Side-chain changes in a nanobody modelled against a Sphingomonas core-binding domain protein

The target is a core-binding (CB) domain-containing protein from an unclassified Sphingomonas, and the sequence used here may be one domain of it. The site considered lies in the C-terminal half of the chain, where helical segments and a connecting loop present a mixture of charged and nonpolar side chains.

Target sequence: MQANAKGVAAGAGGRFELAFAAQFKGGASQPASALPPPDIRDMTPREMADYGFRLFGEGAIDIHTLHRFRRELIATAGTPAADIKMDFAAQARDRLAHLDEVFEPKSSTSYRSLRRLLDFARS

The binder is a 115-residue nanobody with the starting sequence: QVQLVESGGGLVQAGGSLRLSCAASGFSIKNYHMYWYRQAPGKEREWVAAISYNGGSTEYADSVKGRFTISRDNAKNTVYLQMNSLKPEDTAVYYCYVNYWPDYWGQGTQVTVSA

This is the structural model for those sequences.
């Protein structure tokens, strides 16, 4: 388990958090919902950001990893491009290959946040 | 070093066409959405078009929909913007953009559409 931040969905906004709460039926602990978890290999920037906020609020990821989940939405905010599906796992793998190529330490925040993001890619 | 270089801009009469190119270097575009933006004099930079990493989805600003077509050639590491039925209000510097974390912008290419 690489998550080392206790997540509160600070800054996420109450309506967003309420929508997430309504989406999960289990409520008592970890979501054991009847719905499968999202697959970051086929998500829009908007969905990716929403999923990241949920994971952060549950304490599953730290703030640095949340920023990775939000990155494309920040770039596309206010445009229809925020709703185009993409494979975020492929992007993360490509970026990690570059970090390996330049000998970025595996302990770095950049490296660890990308590795953590990949934990949410379904094979 | 990541670099985006736009080309293909120029002066054209209203109703004409231009094809812009964005050549990427320092990374492979194959896994990234690619975007075109433009900035007219005295205005904020605005989004024009986007293409998904695999080319399967495209989106356009309402002002260009039906006239502009974004495309990509991953083997050439290049993105294109075909601009047809150009209008004077399309006059702007056109920028290629990618979020490769961090953001990268090209230097821009000027498109001028005369009445």
């Amino acid at each position: 388990m690489q998550a080392n931040a206790k997540g509160v969905a600070a800054g996420a906004g109450g309506r967003f958090e309420l929508a997430f709460a309504a989406q999960f039926k289990g409520g008592a602990s970890q979501p054991a919902s009847a719905l499968p978890p999202p697959d970051i290999r086929d998500m829009t920037p908007r969905e990716m950001a929403d999923y990241g906020f949920r994971l952060f609020g549950e304490g599953a990821i730290d703030i640095h990893t949340l920023h990775r989940f939000r990155r494309e939405l920040i770039a596309t905010a206010g445009t229809p491009a925020a709703d185009i599906k993409m494979d975020f796992a492929a992007q993360a793998r490509d970026r990690l290959a570059h970090l390996d190529e330049v000998f970025e330490p595996k302990s770095s925040t950049s490296y660890r946040s990308l590795r953590r993001l990949l934990d949410f890619a379904r094979s | 070093q990541v670099q985006l270089v736009e080309s293909g801009g120029g002066l054209v009469q209203a109703g004409g066409s231009l094809r812009l190119s964005c050549a990427a270097s320092g990374f492979s575009i194959k896994n990234y959405h690619m975007y075109w933006y433009r900035q007219a004099p005295g205005k904020e930079r605005e989004w024009v078009a986007a293409i998904s990493y695999n080319g399967g989805s495209t989106e356009y600003a309402d002002s260009v929909k039906g006239r502009f077509t974004i495309s990509r050639d991953n083997a050439k590491n290049t993105v294109y913007l075909q601009m047809n039925s150009l209008k004077p209000e399309d006059t702007a510097v056109y920028y290629c953009y990618v979020n490769y974390w961090p953001d990268y912008w090209g230097q821009g290419t000027q498109v001028t559409v005369s009445a």

Residues are numbered sequentially along each chain, without an antibody numbering scheme. Every structure and every statement about binding comes from computed models of the interface, and none is measured. Each round applies one or more changes to the working design, the best sequence up to that point, and is compared with it. The starting design cannot be placed on the target with confidence, so its residues have no assignable contacts.

Round 1 makes the change Asn99Phe in the binder's CDR3, replacing a small amide with an aromatic ring. Predicted binding is weaker. The variant has no reliable placement either, so contacts offer no explanation, and the starting sequence remains the working design.

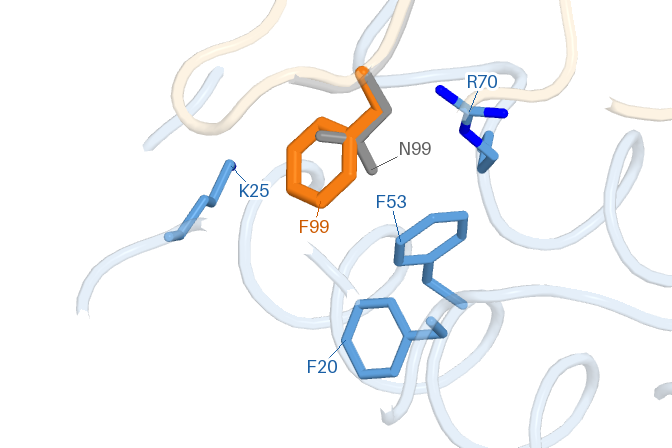
Asn99Phe in superimposed models near target Phe20, Lys25, Phe53 and Arg70, with the old side chain gray, the new one orange and target residues blue. Here and below, any dashes link polar atoms that lie close in one sampled model; the description keeps to bonds found in a majority of the models.

Round 2 combines Asn31Asp + Tyr32Gly in CDR1, adding a negative charge and removing a ring at positions with no known partners. The calculation disfavors the pair. The binding mode is still unresolved, and the effects of the charge and the more flexible glycine cannot be separated.

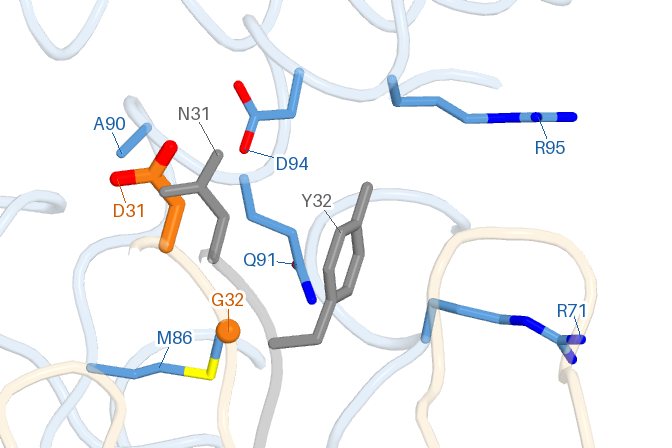
Asn31Asp + Tyr32Gly with target Arg71, Met86, Ala90, Gln91, Asp94 and Arg95.

In round 3, Tyr32Phe + Tyr100Thr removes a hydroxyl from CDR1 and shortens an aromatic residue in CDR3, again without established contacts. This variant is predicted to bind worse and is set aside. Its position on the target is uncertain, which leaves the cause open.

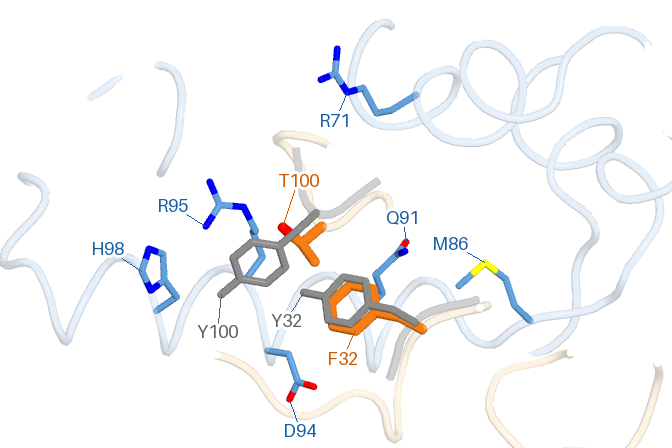
Tyr32Phe + Tyr100Thr with target Arg71, Met86, Gln91, Asp94, Arg95 and His98.

Round 4 tests Trp101Leu in CDR3, where the tryptophan has no defined partner. The modelled interface improves, and the variant becomes the working design. The nanobody now has a credible placement, with Leu101 resting against target Arg95 and Leu99. Leucine can pack against both another leucine and the hydrocarbon stem of an arginine, and it may fit a space that accommodates the bulky indole poorly.

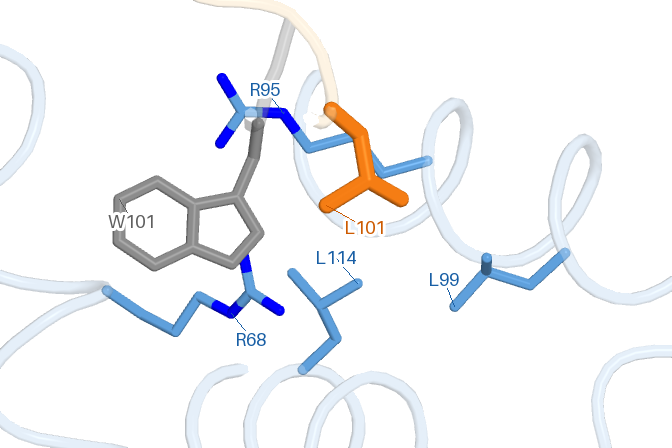
Trp101Leu in superimposed models with target Arg68, Arg95, Leu99 and Leu114.

Round 5 introduces Tyr100Arg at the neighboring position. Binder Tyr100 packs against and hydrogen-bonds to target His98, while its backbone hydrogen-bonds to target Arg95. Predicted binding is much weaker, and the model no longer settles on an arrangement of the two proteins. Arginine gives up the aromatic ring and brings a positive charge close to Arg95, either of which could account for the loss.

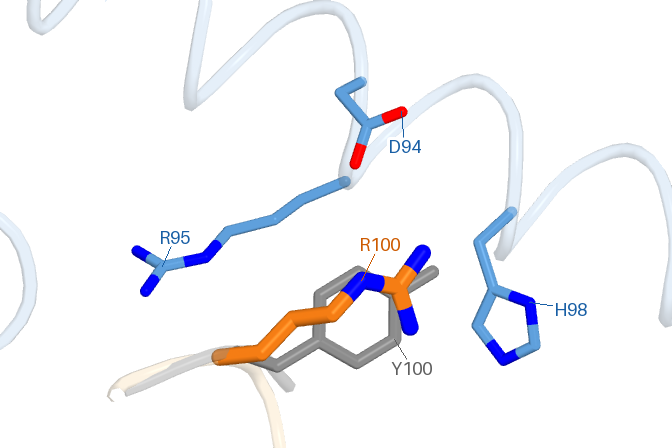
Tyr100Arg with target Asp94, Arg95 and His98.

Round 6 moves to CDR2 with Ser57Arg, at a serine that lies against Ile84 in the target's loop. By the model, the variant is less likely to bind. It cannot be placed reliably, so no new contacts are assigned. A long, charged side chain is plausibly a poor substitute for a small one beside this nonpolar residue.

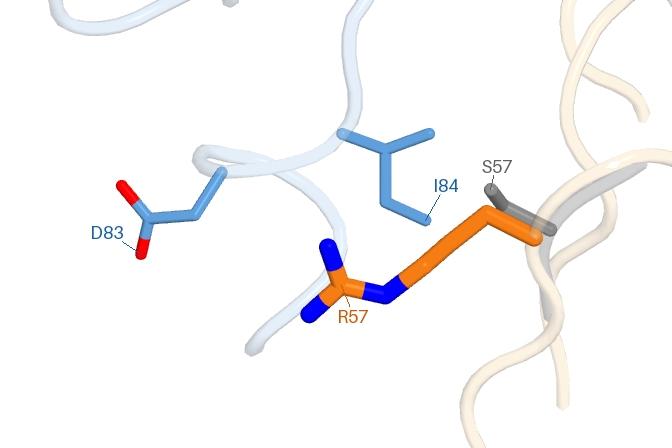
Ser57Arg with target Asp83 and Ile84.

Round 7 pairs Glu59Leu + Tyr100Thr. Glu59 in CDR2 packs against target Pro80 and Ile84, and Tyr100 makes the contacts with His98 and Arg95 described above. The modelled interface deteriorates sharply, and the binding mode becomes uncertain. Leucine would seem compatible with proline and isoleucine, whereas threonine cannot reproduce the reach or flat face of tyrosine. Round 5 makes the loss of Tyr100 a reasonable suspect, but a cost from Glu59Leu is not excluded.

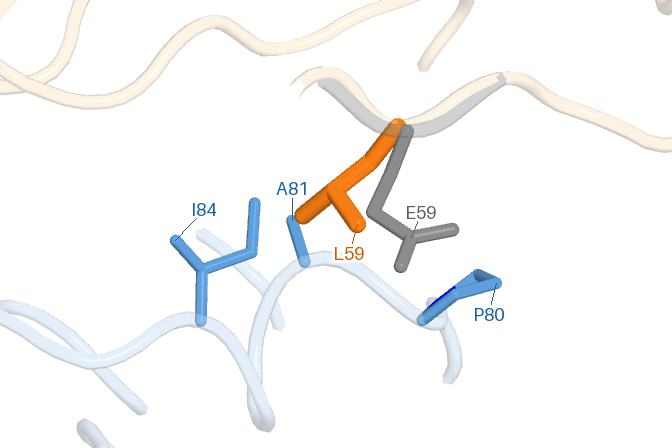
Glu59Leu in superimposed models with target Pro80, Ala81 and Ile84.

In round 8 the changes are Tyr53Arg + Asp103Gln. Tyr53 in CDR2 lies on target Met86 and Asp87, and Asp103 in CDR3 forms a salt bridge with target Arg71. The pair is strongly disfavored by the calculation, and no dependable complex emerges. Neutral glutamine cannot preserve the salt bridge, and together the changes make the binder more positive against a site that already carries arginines. Their individual contributions are unknown.

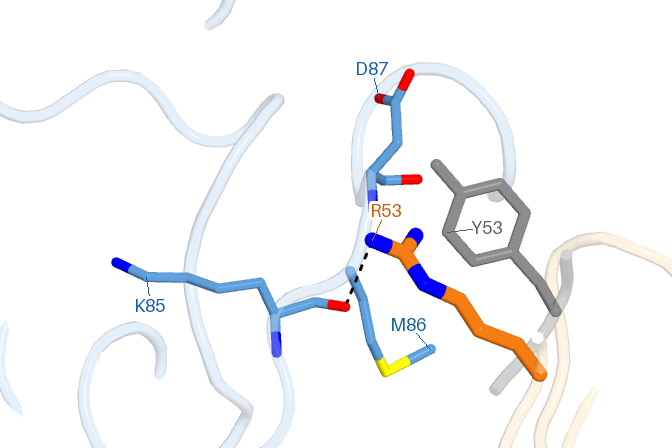
Tyr53Arg with target Lys85, Met86 and Asp87.

Round 9 applies Tyr53Ala + Tyr97Phe, altering the tyrosine on target Met86 and Asp87 and a CDR3 tyrosine that packs against target Ala75. Predicted binding is essentially unchanged, and the working design is retained. The nanobody shifts on the target, Ala53 makes no consistent contact, and Phe97 still meets Ala75. The ring at position 53 thus appears dispensable in this combination, although the shift may compensate for its absence. This suggests that losing that ring is not the whole explanation for round 8.

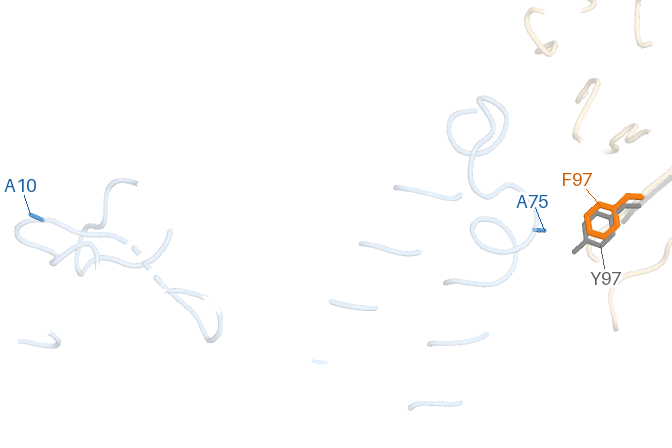
Tyr97Phe with target Ala10 and Ala75.

Round 10 returns to CDR1 with Asn31Thr + His33Asn. Asn31 only grazes target Met86, Ala90, Gln91 and Asp94, while His33 packs against Met86. The variant is predicted to bind much better, and both changes are carried forward. Thr31 lightly contacts Ala90, Gln91 and Asp94, and Asn33 keeps the packing on Met86. New contacts appear elsewhere: binder Ala50 meets target Ala81, and binder Asn99 hydrogen-bonds to the backbone of target Arg71. The altered CDR1 may allow the whole binding face to seat more closely, though neither change can be credited alone.

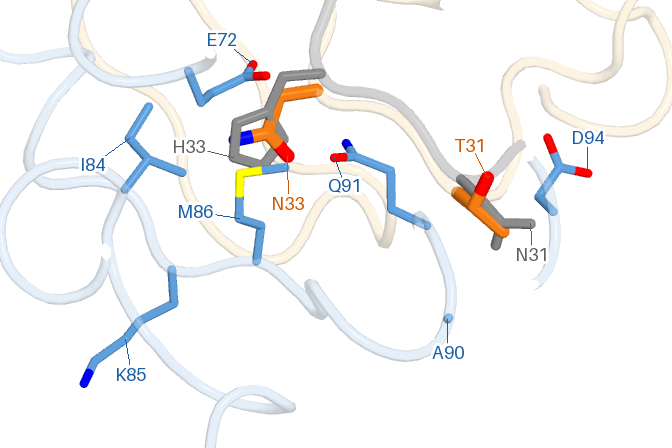
Asn31Thr + His33Asn with target Glu72, Ile84, Lys85, Met86, Ala90, Gln91 and Asp94.

Round 11 places two amides in CDR2 through Ala50Asn + Ser57Asn. Ala50 sits against target Ala81, and Ser57 now just brushes target Ile84. The model rates this variant far less likely to bind and cannot position it with confidence. Both replacements are larger and carry polar groups that need hydrogen-bond partners, which alanine and isoleucine side chains cannot supply. Crowding against the target is a possible cause, consistent with the result for Ser57Arg.

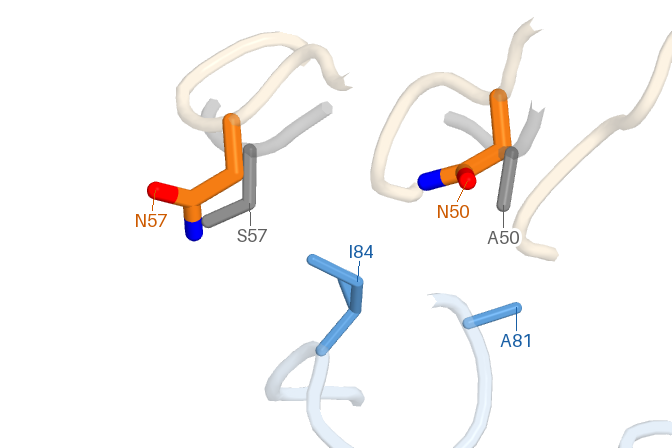
Ala50Asn + Ser57Asn with target Ala81 and Ile84.

Round 12 tests Ser52Arg + Leu101Asn. Ser52 in CDR2 makes marginal contact with target Ile84 and Lys85, and Leu101 packs on target Arg95 and Leu99. Predicted binding weakens greatly, with no well-defined complex remaining. Arg52 would bring bulk and a like charge toward Lys85, while Asn101 would put a polar amide at a nonpolar contact. Either or both could be responsible.

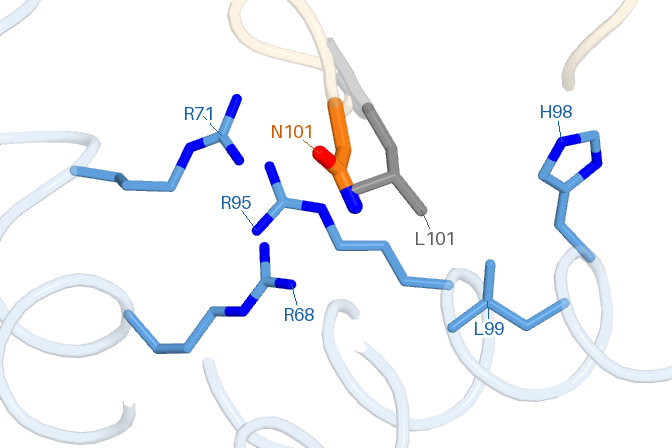
Leu101Asn in superimposed models with target Arg68, Arg71, Arg95, His98 and Leu99.

Round 13 consists of Lys30Ser + Asn99Val. Lys30 in CDR1 has no persistent contact. Binder Asn99 hydrogen-bonds to target Arg71, including its backbone, and to Glu72; it also packs on Glu72 and Ala75 and uses its own backbone to hydrogen-bond to Arg95. The calculation favors the variant, which becomes the working design. Ser30 likewise stays clear of the target. Val99 packs against Arg71 and Glu72 and keeps the backbone bond to Arg95, while the other hydrogen bonds are lost. A compact nonpolar group may suit the stems of these charged residues without the cost of stripping water from an amide, and the phenylalanine of round 1 may have been too large. Removal of the lysine's charge could also contribute.

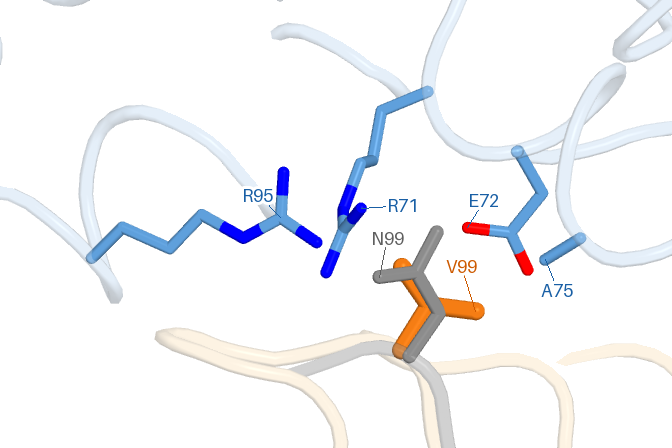
Asn99Val with target Arg71, Glu72, Ala75 and Arg95.

Round 14 makes the single change Gly56Asp at a CDR2 position that has no regular contact with the target. Predicted binding is stronger, and the change is kept. Asp56 makes no regular contact either, so direct interactions do not explain the gain. An effect on loop shape or on long-range charge attraction is possible.

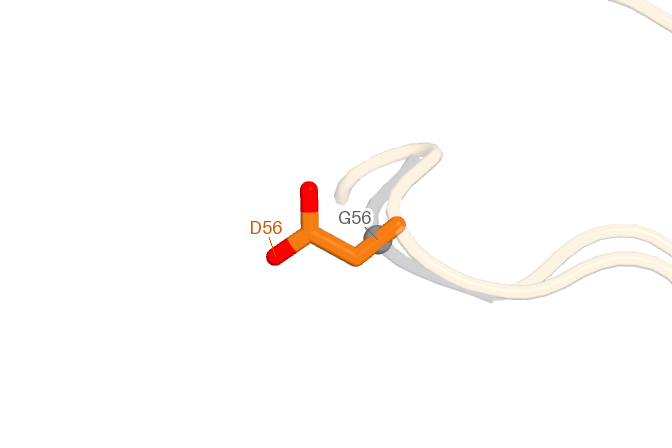
Gly56Asp, with no target residue near enough to be drawn.

Round 15 combines Asn33Pro + Tyr97Phe, at residues that pack on target Met86 and Ala75, respectively. The modelled interface deteriorates markedly. Both contacts nevertheless persist, binder Thr31 gains a backbone hydrogen bond to target Gln91, and binder Ala50 gains packing on target Ile84. The contacts therefore do not account for the outcome. Because Tyr97Phe was part of the neutral pair in round 9, proline is the likelier cause, perhaps because it restricts the CDR1 backbone and removes its amide hydrogen, but the two rounds start from different sequences.

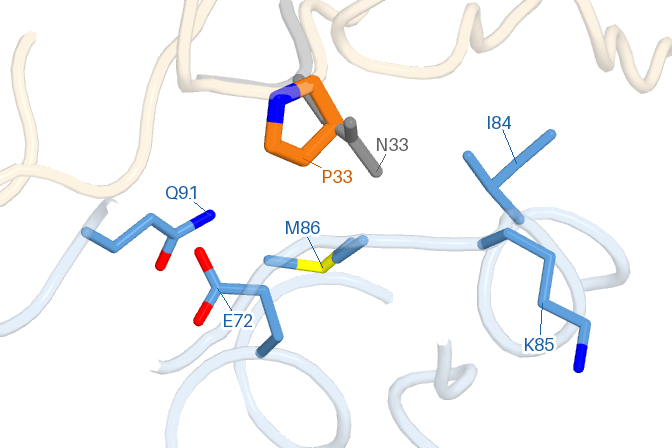
Asn33Pro with target Glu72, Ile84, Lys85, Met86 and Gln91.

Round 16 uses Leu101Gly to remove the side chain that packs on target Arg95 and Leu99. The variant is predicted to bind worse. Gly101 only skims target Arg68, Arg71 and Arg95 and no longer reaches Leu99. Binder Tyr100 gains packing on Arg95, but binder Val99 loses its backbone hydrogen bond to that residue. Leucine probably both fills space and steadies CDR3, an interpretation that fits the poorer predictions with tryptophan, glycine and the pair containing asparagine.

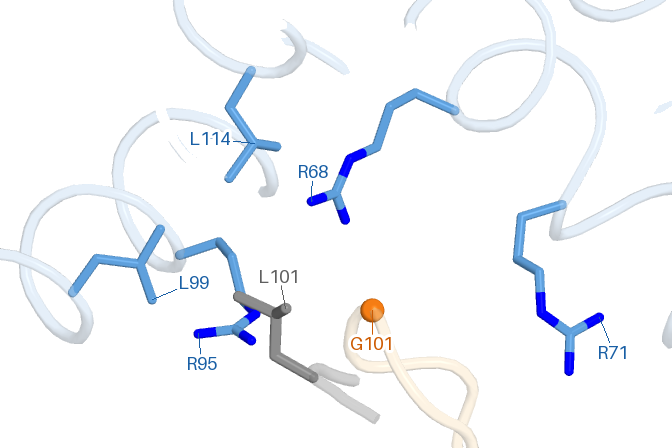
Leu101Gly with target Arg68, Arg71, Arg95, Leu99 and Leu114.

The best design overall is that of round 14, carrying Lys30Ser + Asn31Thr + His33Asn + Gly56Asp + Asn99Val + Trp101Leu. It is predicted to bind much better than the starting nanobody, and its interface is modelled with confidence.

Final sequence: QVQLVESGGGLVQAGGSLRLSCAASGFSISTYNMYWYRQAPGKEREWVAAISYNGDSTEYADSVKGRFTISRDNAKNTVYLQMNSLKPEDTAVYYCYVVYLPDYWGQGTQVTVSA

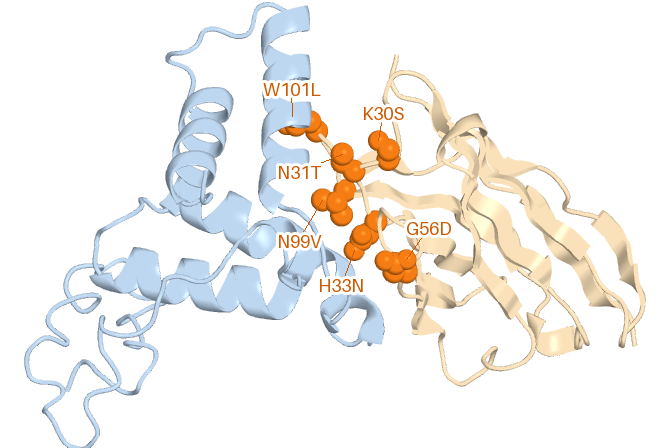
The final complex, with the target pale blue, the binder pale orange and the side chains that differ from the start shown as orange spheres.

Against this target, the predictions favor a CDR3 fitted to the helical surface around Arg71 and Arg95. They favor a medium-sized aliphatic side chain at binder position 101 against target Arg95 and Leu99, and tyrosine at 100 against target His98. Compact valine at 99, with its backbone bonded to Arg95, and an acidic residue at 103, paired with Arg71, also belong to the preferred design, although both were assessed only alongside other changes.

Around this center, binder Tyr32 packs on target Gln91, Asp94 and Arg95 and hydrogen-bonds to Asp94, while Thr31 and Asn33 meet Ala90 and Met86. Binder Tyr35 hydrogen-bonds to target Glu72 and packs on Thr76 and Ala81. From the framework, Tyr37 hydrogen-bonds to the backbone of target Ala75 and Trp47 covers Thr79, Pro80 and Ala81; these two and Tyr35 were never varied. Near target Ala81 and Ile84, the models prefer small residues at binder positions 50, 52 and 57, with Glu59 retained and aspartate at the noncontacting position 56. The calculations disfavor every variant that adds an arginine or replaces Tyr100, as well as those with amides at 50 and 57, proline at 33, or a very large, polar or absent side chain at 101.